# Minibinder design against 2-amino-4-hydroxy-6-hydroxymethyldihydropteridine pyrophosphokinase

Target, from Marseilla massiliensis: MNSLTDSSRKSSSSNPLTHRVIIALGSNADHEANLNRALTLIGGVVDISRQTPAMWTEPVGKAAGMFLNSMVAGQTSLTLDELTEATKLMEAQCGRSAQGTAAGRIDIDIDILDYDGLRLHPDDWNRSYIKQLMKHI

Starting binder: MTKKEKIEKITKDFIKEFGDLSKEYGQKLKEDPSLAMLRIVITLLTDVVMQYKIKVEKVLKEN

Structure prediction before any mutation:
Amino acid sequence: MNSLTDSSRKSSSSNPLTHRVIIALGSNADHEANLNRALTLIGGVVDISRQTPAMWTEPVGKAAGMFLNSMVAGQTSLTLDELTEATKLMEAQCGRSAQGTAAGRIDIDIDILDYDGLRLHPDDWNRSYIKQLMKHI
Amino acid sequence: MTKKEKIEKITKDFIKEFGDLSKEYGQKLKEDPSLAMLRIVITLLTDVVMQYKIKVEKVLKEN
Repeated sequence: MNSLTDSSRKSSSSNPLTHRVIIALGSNADHEANLNRALTLIGGVVDISRQTPAMWTEPVGKAAGMFLNSMVAGQTSLTLDELTEATKLMEAQCGRSAQGTAAGRIDIDIDILDYDGLRLHPDDWNRSYIKQLMKHI
Repeated sequence: MTKKEKIEKITKDFIKEFGDLSKEYGQKLKEDPSLAMLRIVITLLTDVVMQYKIKVEKVLKEN
């Protein structure tokens, strides 16, 4: 009856304090500055473990030039709702506005693509540039 | 020390002090998931200070 041998509690894998995430970033204005600023912001709430090279894509519509895109993988202790709220606040802080968007300027887009294996934005996963960036994750 | 050099030192000292404190509180808040919104707010406020630093340093380097 020696309970001191119950070290299996210490090695239990049932304590998931972090969630695995994949996040896509894109900018069509001040590309490098906006991507770097957004990456720093994301690093405040996500422990980033992998980051892709940046990749150019054609713009949607006639406004603004090409998009510069990147992708990161990491872990967060935030819930999906909390992380979603954080990314929307980060987009707004980087200058994203209704007026800018109407003029075709996307200072930064920050999209959660995967959260603990839950794939979000399912149509995006089929896009060529997402498949290309995923090769580096 | 010139006025420019004094302003540069004050700015550098403020940024270091703010950065150290922000990092300390960020780490403490990370340990308690119930305080996630505070961690987000500290992240956002730290960015505001870093953008201010960038702007001030740019002006100080111009002639």

All structures and outcomes here were computed from models of the interface, not measured.

## Trial 1

E31H + T43A + M50R changed the binder's loop and helix 2. T43 had rested against target L41 and G44, while E31 and M50 had no lasting contacts. Predicted affinity worsened.

A43 only grazed the target, H31 found no partner, and binder R39 lost its packing on target V45. R50 reached target T40 but lay near target R37, so charge repulsion may have contributed.

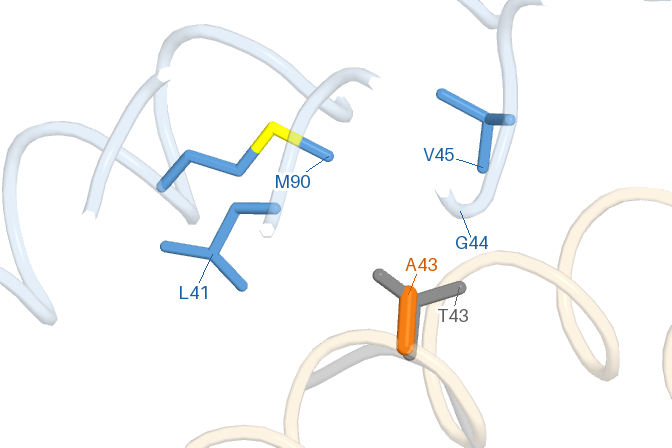
T43A near target L41, G44, V45 and M90, with the old side chain gray, the new one orange and target residues blue. Here and below, any dashes link polar atoms that lie close in one sampled model; only those that persist from model to model count as bonds in the text.

## Trial 2

V48E + M50R altered helix 2, where V48 had brushed target Q93 and M50 had no partner. After these replacements, modelled affinity was lower.

E48 formed a salt bridge with target R37 and packed against Q93, and R50 met target T40. These added contacts did not explain the decline.

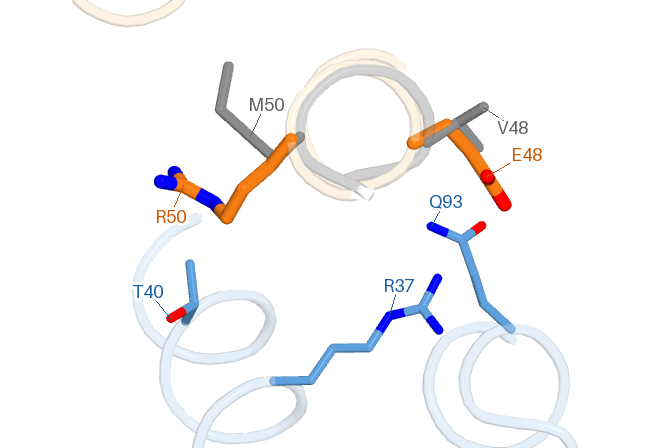
V48E + M50R with target R37, T40 and Q93.

## Trial 3

A36I + R39H also fell in helix 2. A36 had touched target L78 and E82. R39 had packed against target V45 and hydrogen-bonded to S77 and the G44 backbone. The prediction put binding sharply down.

I36 kept both neighbors, but H39 retained only the G44 bond. Histidine probably lacked the reach to bridge the same partners as arginine.

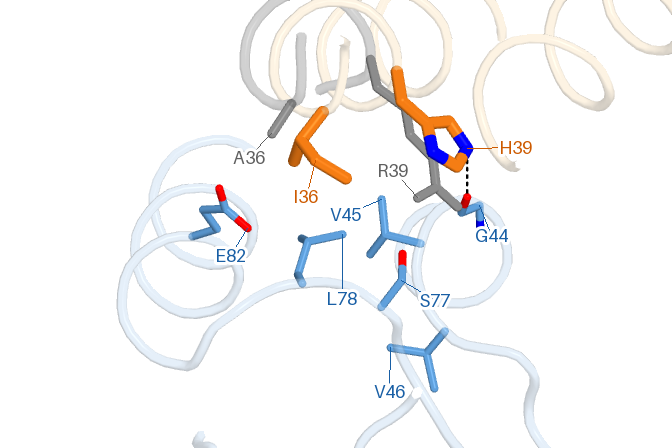
R39H + A36I with target G44, V45, S77, L78 and E82.

## Trial 4

R39T + I40R + D47N replaced R39 and two other contact residues in helix 2. I40 had sat against target L78 and A86. Binder D47 had packed on target R37 and L41, with a salt bridge to R37 and a hydrogen bond to Q93. With these present, the binder's hold was expected to loosen greatly.

No reliable bound arrangement emerged. A shorter residue at 39, a charge against a nonpolar patch and a neutralized salt bridge could each have contributed.

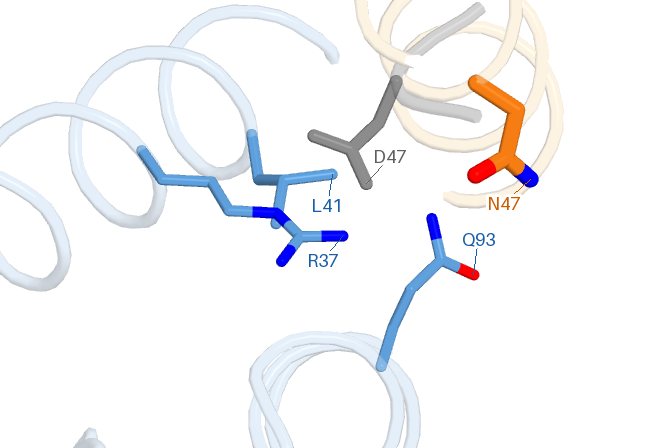
D47N overlaid on the parent's pose, with target R37, L41 and Q93.

## Trial 5

K30Y + R39W put aromatic rings in place of the loop's K30, which had formed a salt bridge with target D47, and R39, which had bonded to target G44 and S77. Predicted affinity worsened greatly.

The model could not place the binder confidently. Rigid tryptophan was probably a poor substitute for arginine's flexible chain and multiple hydrogen-bond donors.

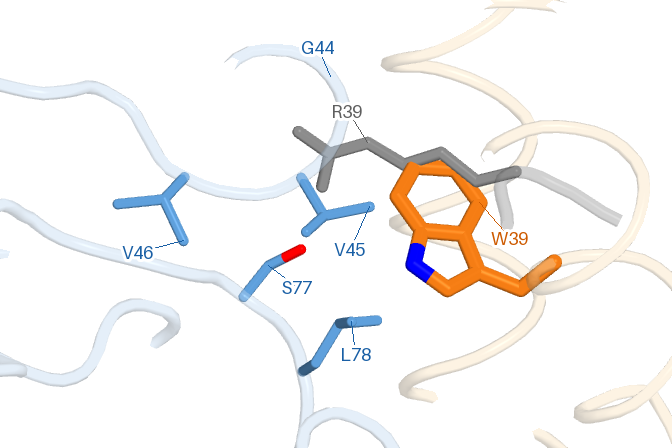
R39W with target G44, V45, V46, S77 and L78.

## Trial 6

K30E + Q51Y reversed the charge facing target D47 and enlarged Q51, which had lain against target R37 from helix 2. Afterward, computed affinity was much lower.

The binder's position was uncertain. E30 may have repelled the target's aspartate, or tyrosine may have fitted poorly beside R37.

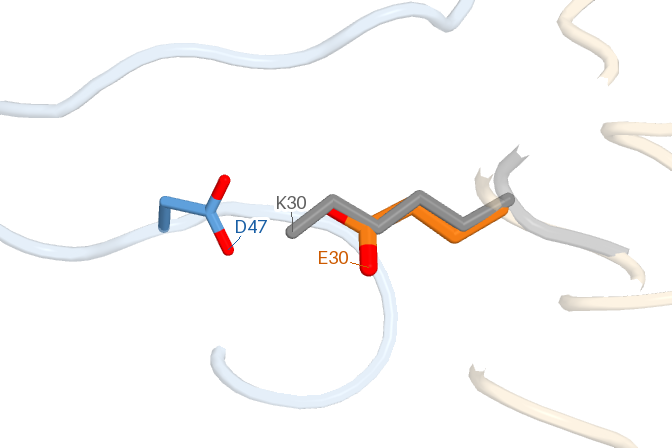
K30E overlaid on the parent's pose, with target D47.

## Trial 7

L44A + Q51L changed the same neighbor of target R37, along with L44 in helix 2. L44 had nestled against target L89, M90 and Q93, with a backbone hydrogen bond to Q93. The predicted call was a steep drop in binding.

No dependable complex resulted. Alanine likely left a hydrophobic space unfilled, though Q51L may have shared the cost.

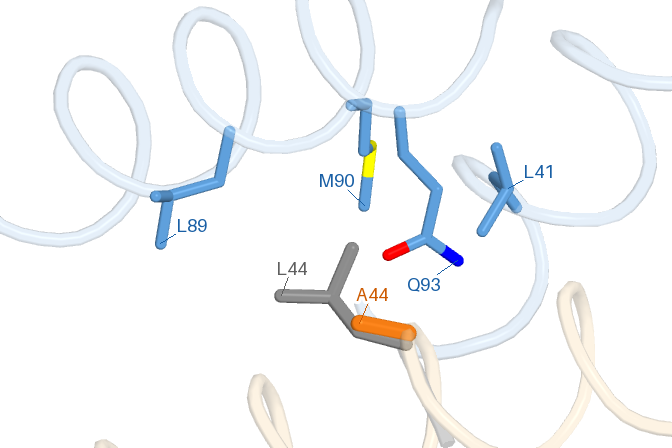
L44A overlaid on the parent's pose, with target L41, L89, M90 and Q93.

## Trial 8

R39Q + Q51M replaced the binder's links to target G44, V45 and S77 at one position and to R37 at the other. Given this pair, the modelled hold loosened markedly.

Again the placement was unreliable. Glutamine can donate hydrogen bonds but is shorter than arginine and uncharged, while methionine gave up the polar tip at 51. Either could have mattered.

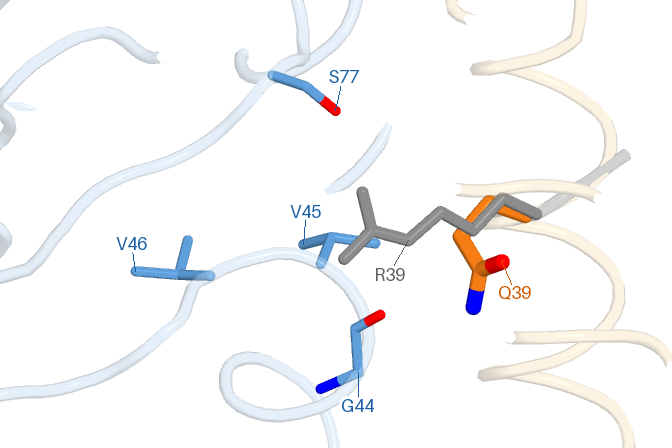
R39Q overlaid on the parent's pose, with target G44, V45, V46 and S77.

## Trial 9

D32L + T43A + K55Q spanned the loop and helix 2. Only T43 had made steady contacts, with target L41 and G44. Predicted affinity improved, and this design became the parent.

A43 made only faint contact, and L32 and Q55 had no steady partners. Instead, helix 1 engaged: binder Y25 packed against and hydrogen-bonded to target Q93, and binder K28 met target L89. Binder K30 lost its salt bridge. A shift in how the binder sat may explain the gain, but no single replacement could be credited.

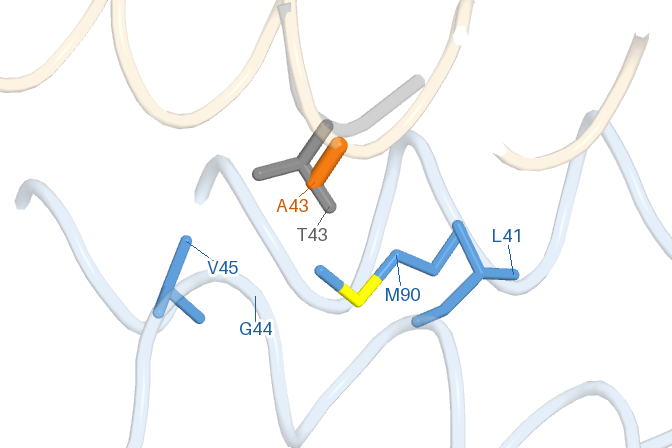
T43A with target L41, G44, V45 and M90.

## Trial 10

K28Y + S34D + D47T involved both helices. K28 had touched target L89, S34 had no regular partner, and binder D47 had engaged target R37, L41 and Q93. After the change, predicted affinity was far lower.

The model gave no trustworthy arrangement. As in trial 4, removing the negative charge opposite target R37 was a plausible cause.

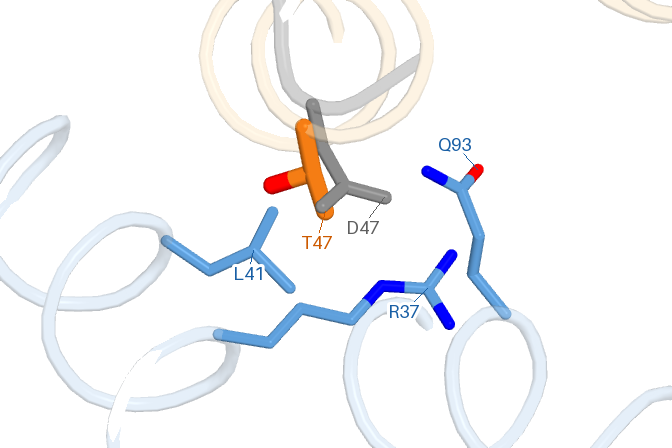
D47T overlaid on the parent's pose, with target R37, L41 and Q93.

## Trial 11

E31H + M50R replaced a loop residue and a helix 2 residue that both lacked steady contacts. The prediction put binding up, and the pair was carried into the new parent.

H31 hydrogen-bonded to target E85, which glutamate would tend to repel, and R50 lay against target T40. Binder Y25 and L29 now packed on target L89, and binder L32 on target E82, although a few other packing contacts were lost. The same pair had accompanied T43A in trial 1, so its benefit apparently depended on D32L, K55Q or both.

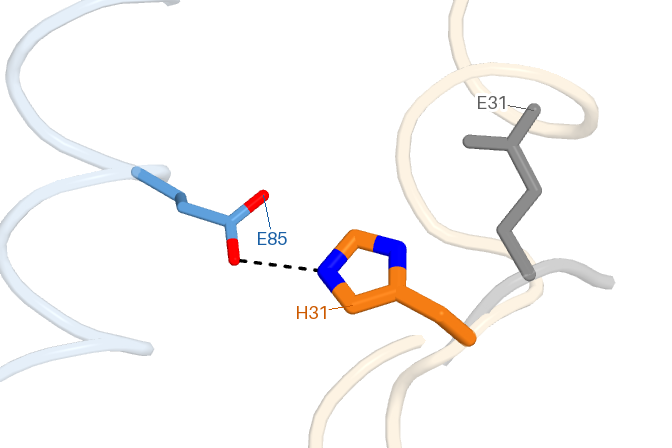
E31H near target E85, with the old binder overlaid on the new pose.

## Trial 12

L29K + I40T + L44Y changed three nonpolar residues. L29 in helix 1 had touched target L89, I40 had covered target L78 and A86, and L44 had met target L89, M90 and Q93. With all three replaced, the hold was expected to weaken severely.

No convincing complex was found. Adding polar groups, and bulk at 44, probably disrupted the hydrophobic center of the interface.

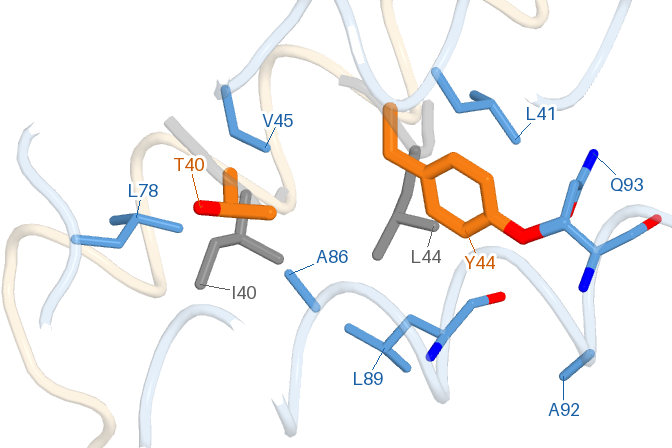
L44Y + I40T with target L41, V45, L78, A86, L89 and Q93.

## Trial 13

E24Q + I40K replaced E24 in helix 1, which had formed a salt bridge with target R96, and I40, the partner of target L78 and A86. Computed affinity worsened greatly.

The binding position could not be assigned with confidence. Lysine likely suited the nonpolar patch poorly, and losing the charge at 24 may have added to the cost.

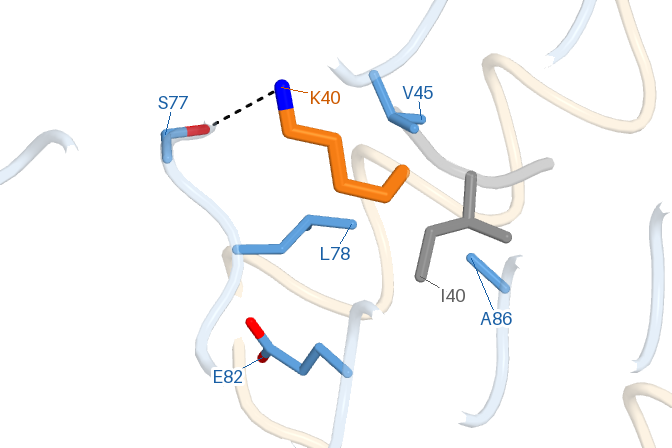
I40K with target V45, S77, L78, E82 and A86.

## Trial 14

E17K + A43Q + D47N covered both helices. E17 had skimmed target R96, A43 had rested on target G44, and binder D47 had held target R37, L41 and Q93. Afterward, modelled affinity was much lower.

N47 kept L41 and Q93 but lost R37. K17 and Q43 bonded to the target backbone at Q93 and G44, respectively, and helix 1 gained other contacts. These apparently could not offset the lost salt bridge and the broken bonds from binder H31 and R39 to target E85 and S77.

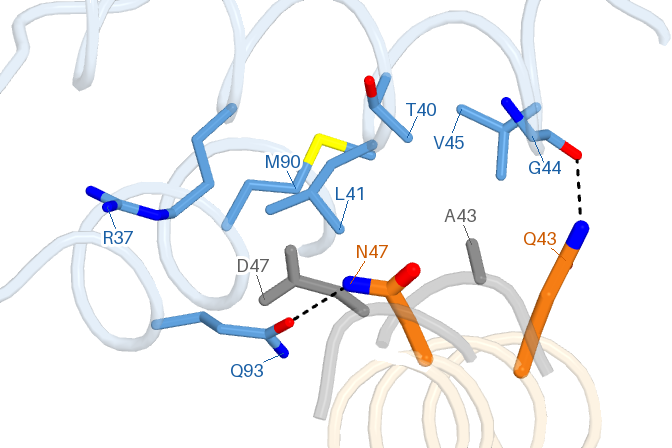
D47N + A43Q with target R37, L41, G44 and Q93.

## Trial 15

A36I + I40F enlarged two helix 2 residues. A36 had touched target E82, and I40 target L78 and A86. The predicted call was that binding went down.

I36 moved onto target L78, while F40 met target V45, A86 and M90. Binder R39 exchanged its bond to target S77 for links to target G43 and D47, and binder A43 left target G44. The added bulk may have nudged the helix out of place.

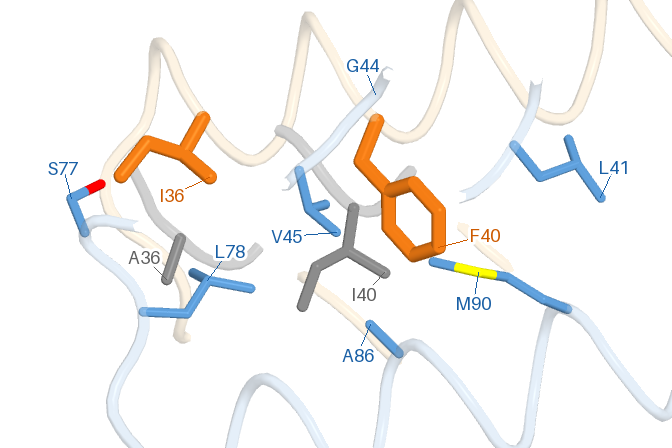
I40F + A36I with target V45, S77, L78, A86 and M90.

## Trial 16

L21D + R39K + I40M altered L21 in helix 1, which had grazed target Q93 and R96, together with the partners of target G44 and S77 (R39) and of L78 and A86 (I40). With these in place, the predicted hold loosened sharply.

K39 lost both hydrogen bonds despite keeping the charge, suggesting that arginine's forked end mattered. M40 shifted from target L78 toward L89, and D21 only brushed Q93. Binder Y25, L29 and H31 also lost contacts.

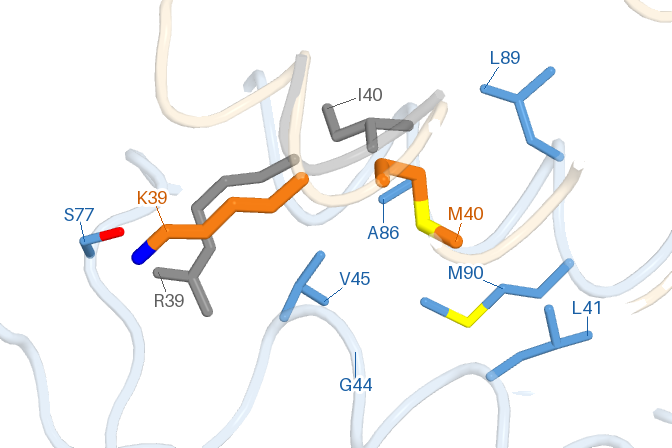
I40M + R39K with target G44, V45, S77, A86 and L89.

## Trial 17

P33E + I40P replaced the loop's P33, which had lightly touched target E82, and I40, still against target L78 and A86. Predicted affinity worsened.

E33 found no partner, and P40 met target V45 and A86 but not L78. Helix 1 gained some contacts, while binder L29, H31 and L32 lost theirs. Proline may have distorted helix 2 and unsettled the nearby loop.

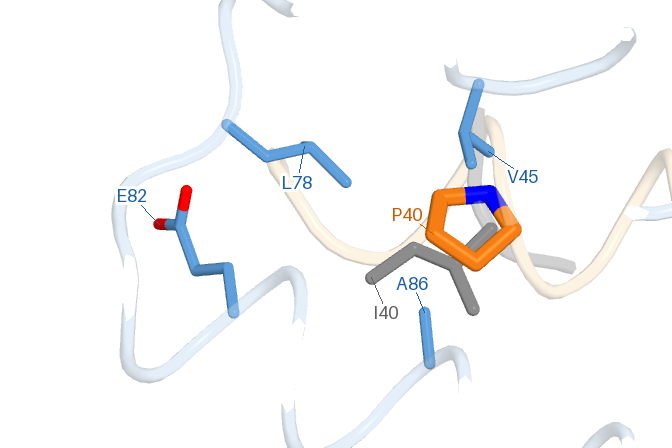
I40P with target V45, L78, E82 and A86.

## What the predictions favor

The best design came from trial 11 and carried E31H + D32L + T43A + M50R + K55Q. It was predicted to bind far better than the start, with a confidently modelled interface.

Final binder: MTKKEKIEKITKDFIKEFGDLSKEYGQKLKHLPSLAMLRIVIALLTDVVRQYKIQVEKVLKEN

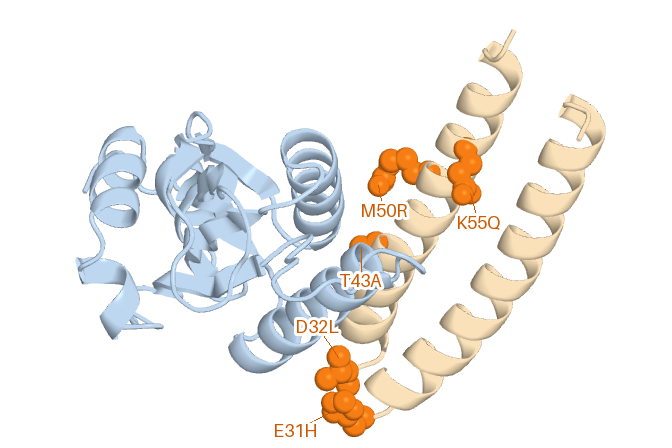
The final complex, with the target pale blue, the binder pale orange and the replaced side chains as orange spheres.

Replacements were always made in groups, so preferences at single positions remain inferences. The predictions favored keeping helix 2's main contacts: arginine at 39 for target G44 and S77, isoleucine at 40 for L78 and A86, leucine at 44 for L89, M90 and Q93, and aspartate at 47 for R37. Alanines at 36 and 43 suited the close approach to the target, with R50 and Q51 meeting target T40 and R37.

Around that core, the models favored extra contacts from helix 1 and the loop: E24 with target R96, Y25 and L29 with L89, H31 with E85, and L32 with E82. They argued against polar or bulky residues at 40, resizing 44, neutralizing 47, or replacing R39, even with lysine.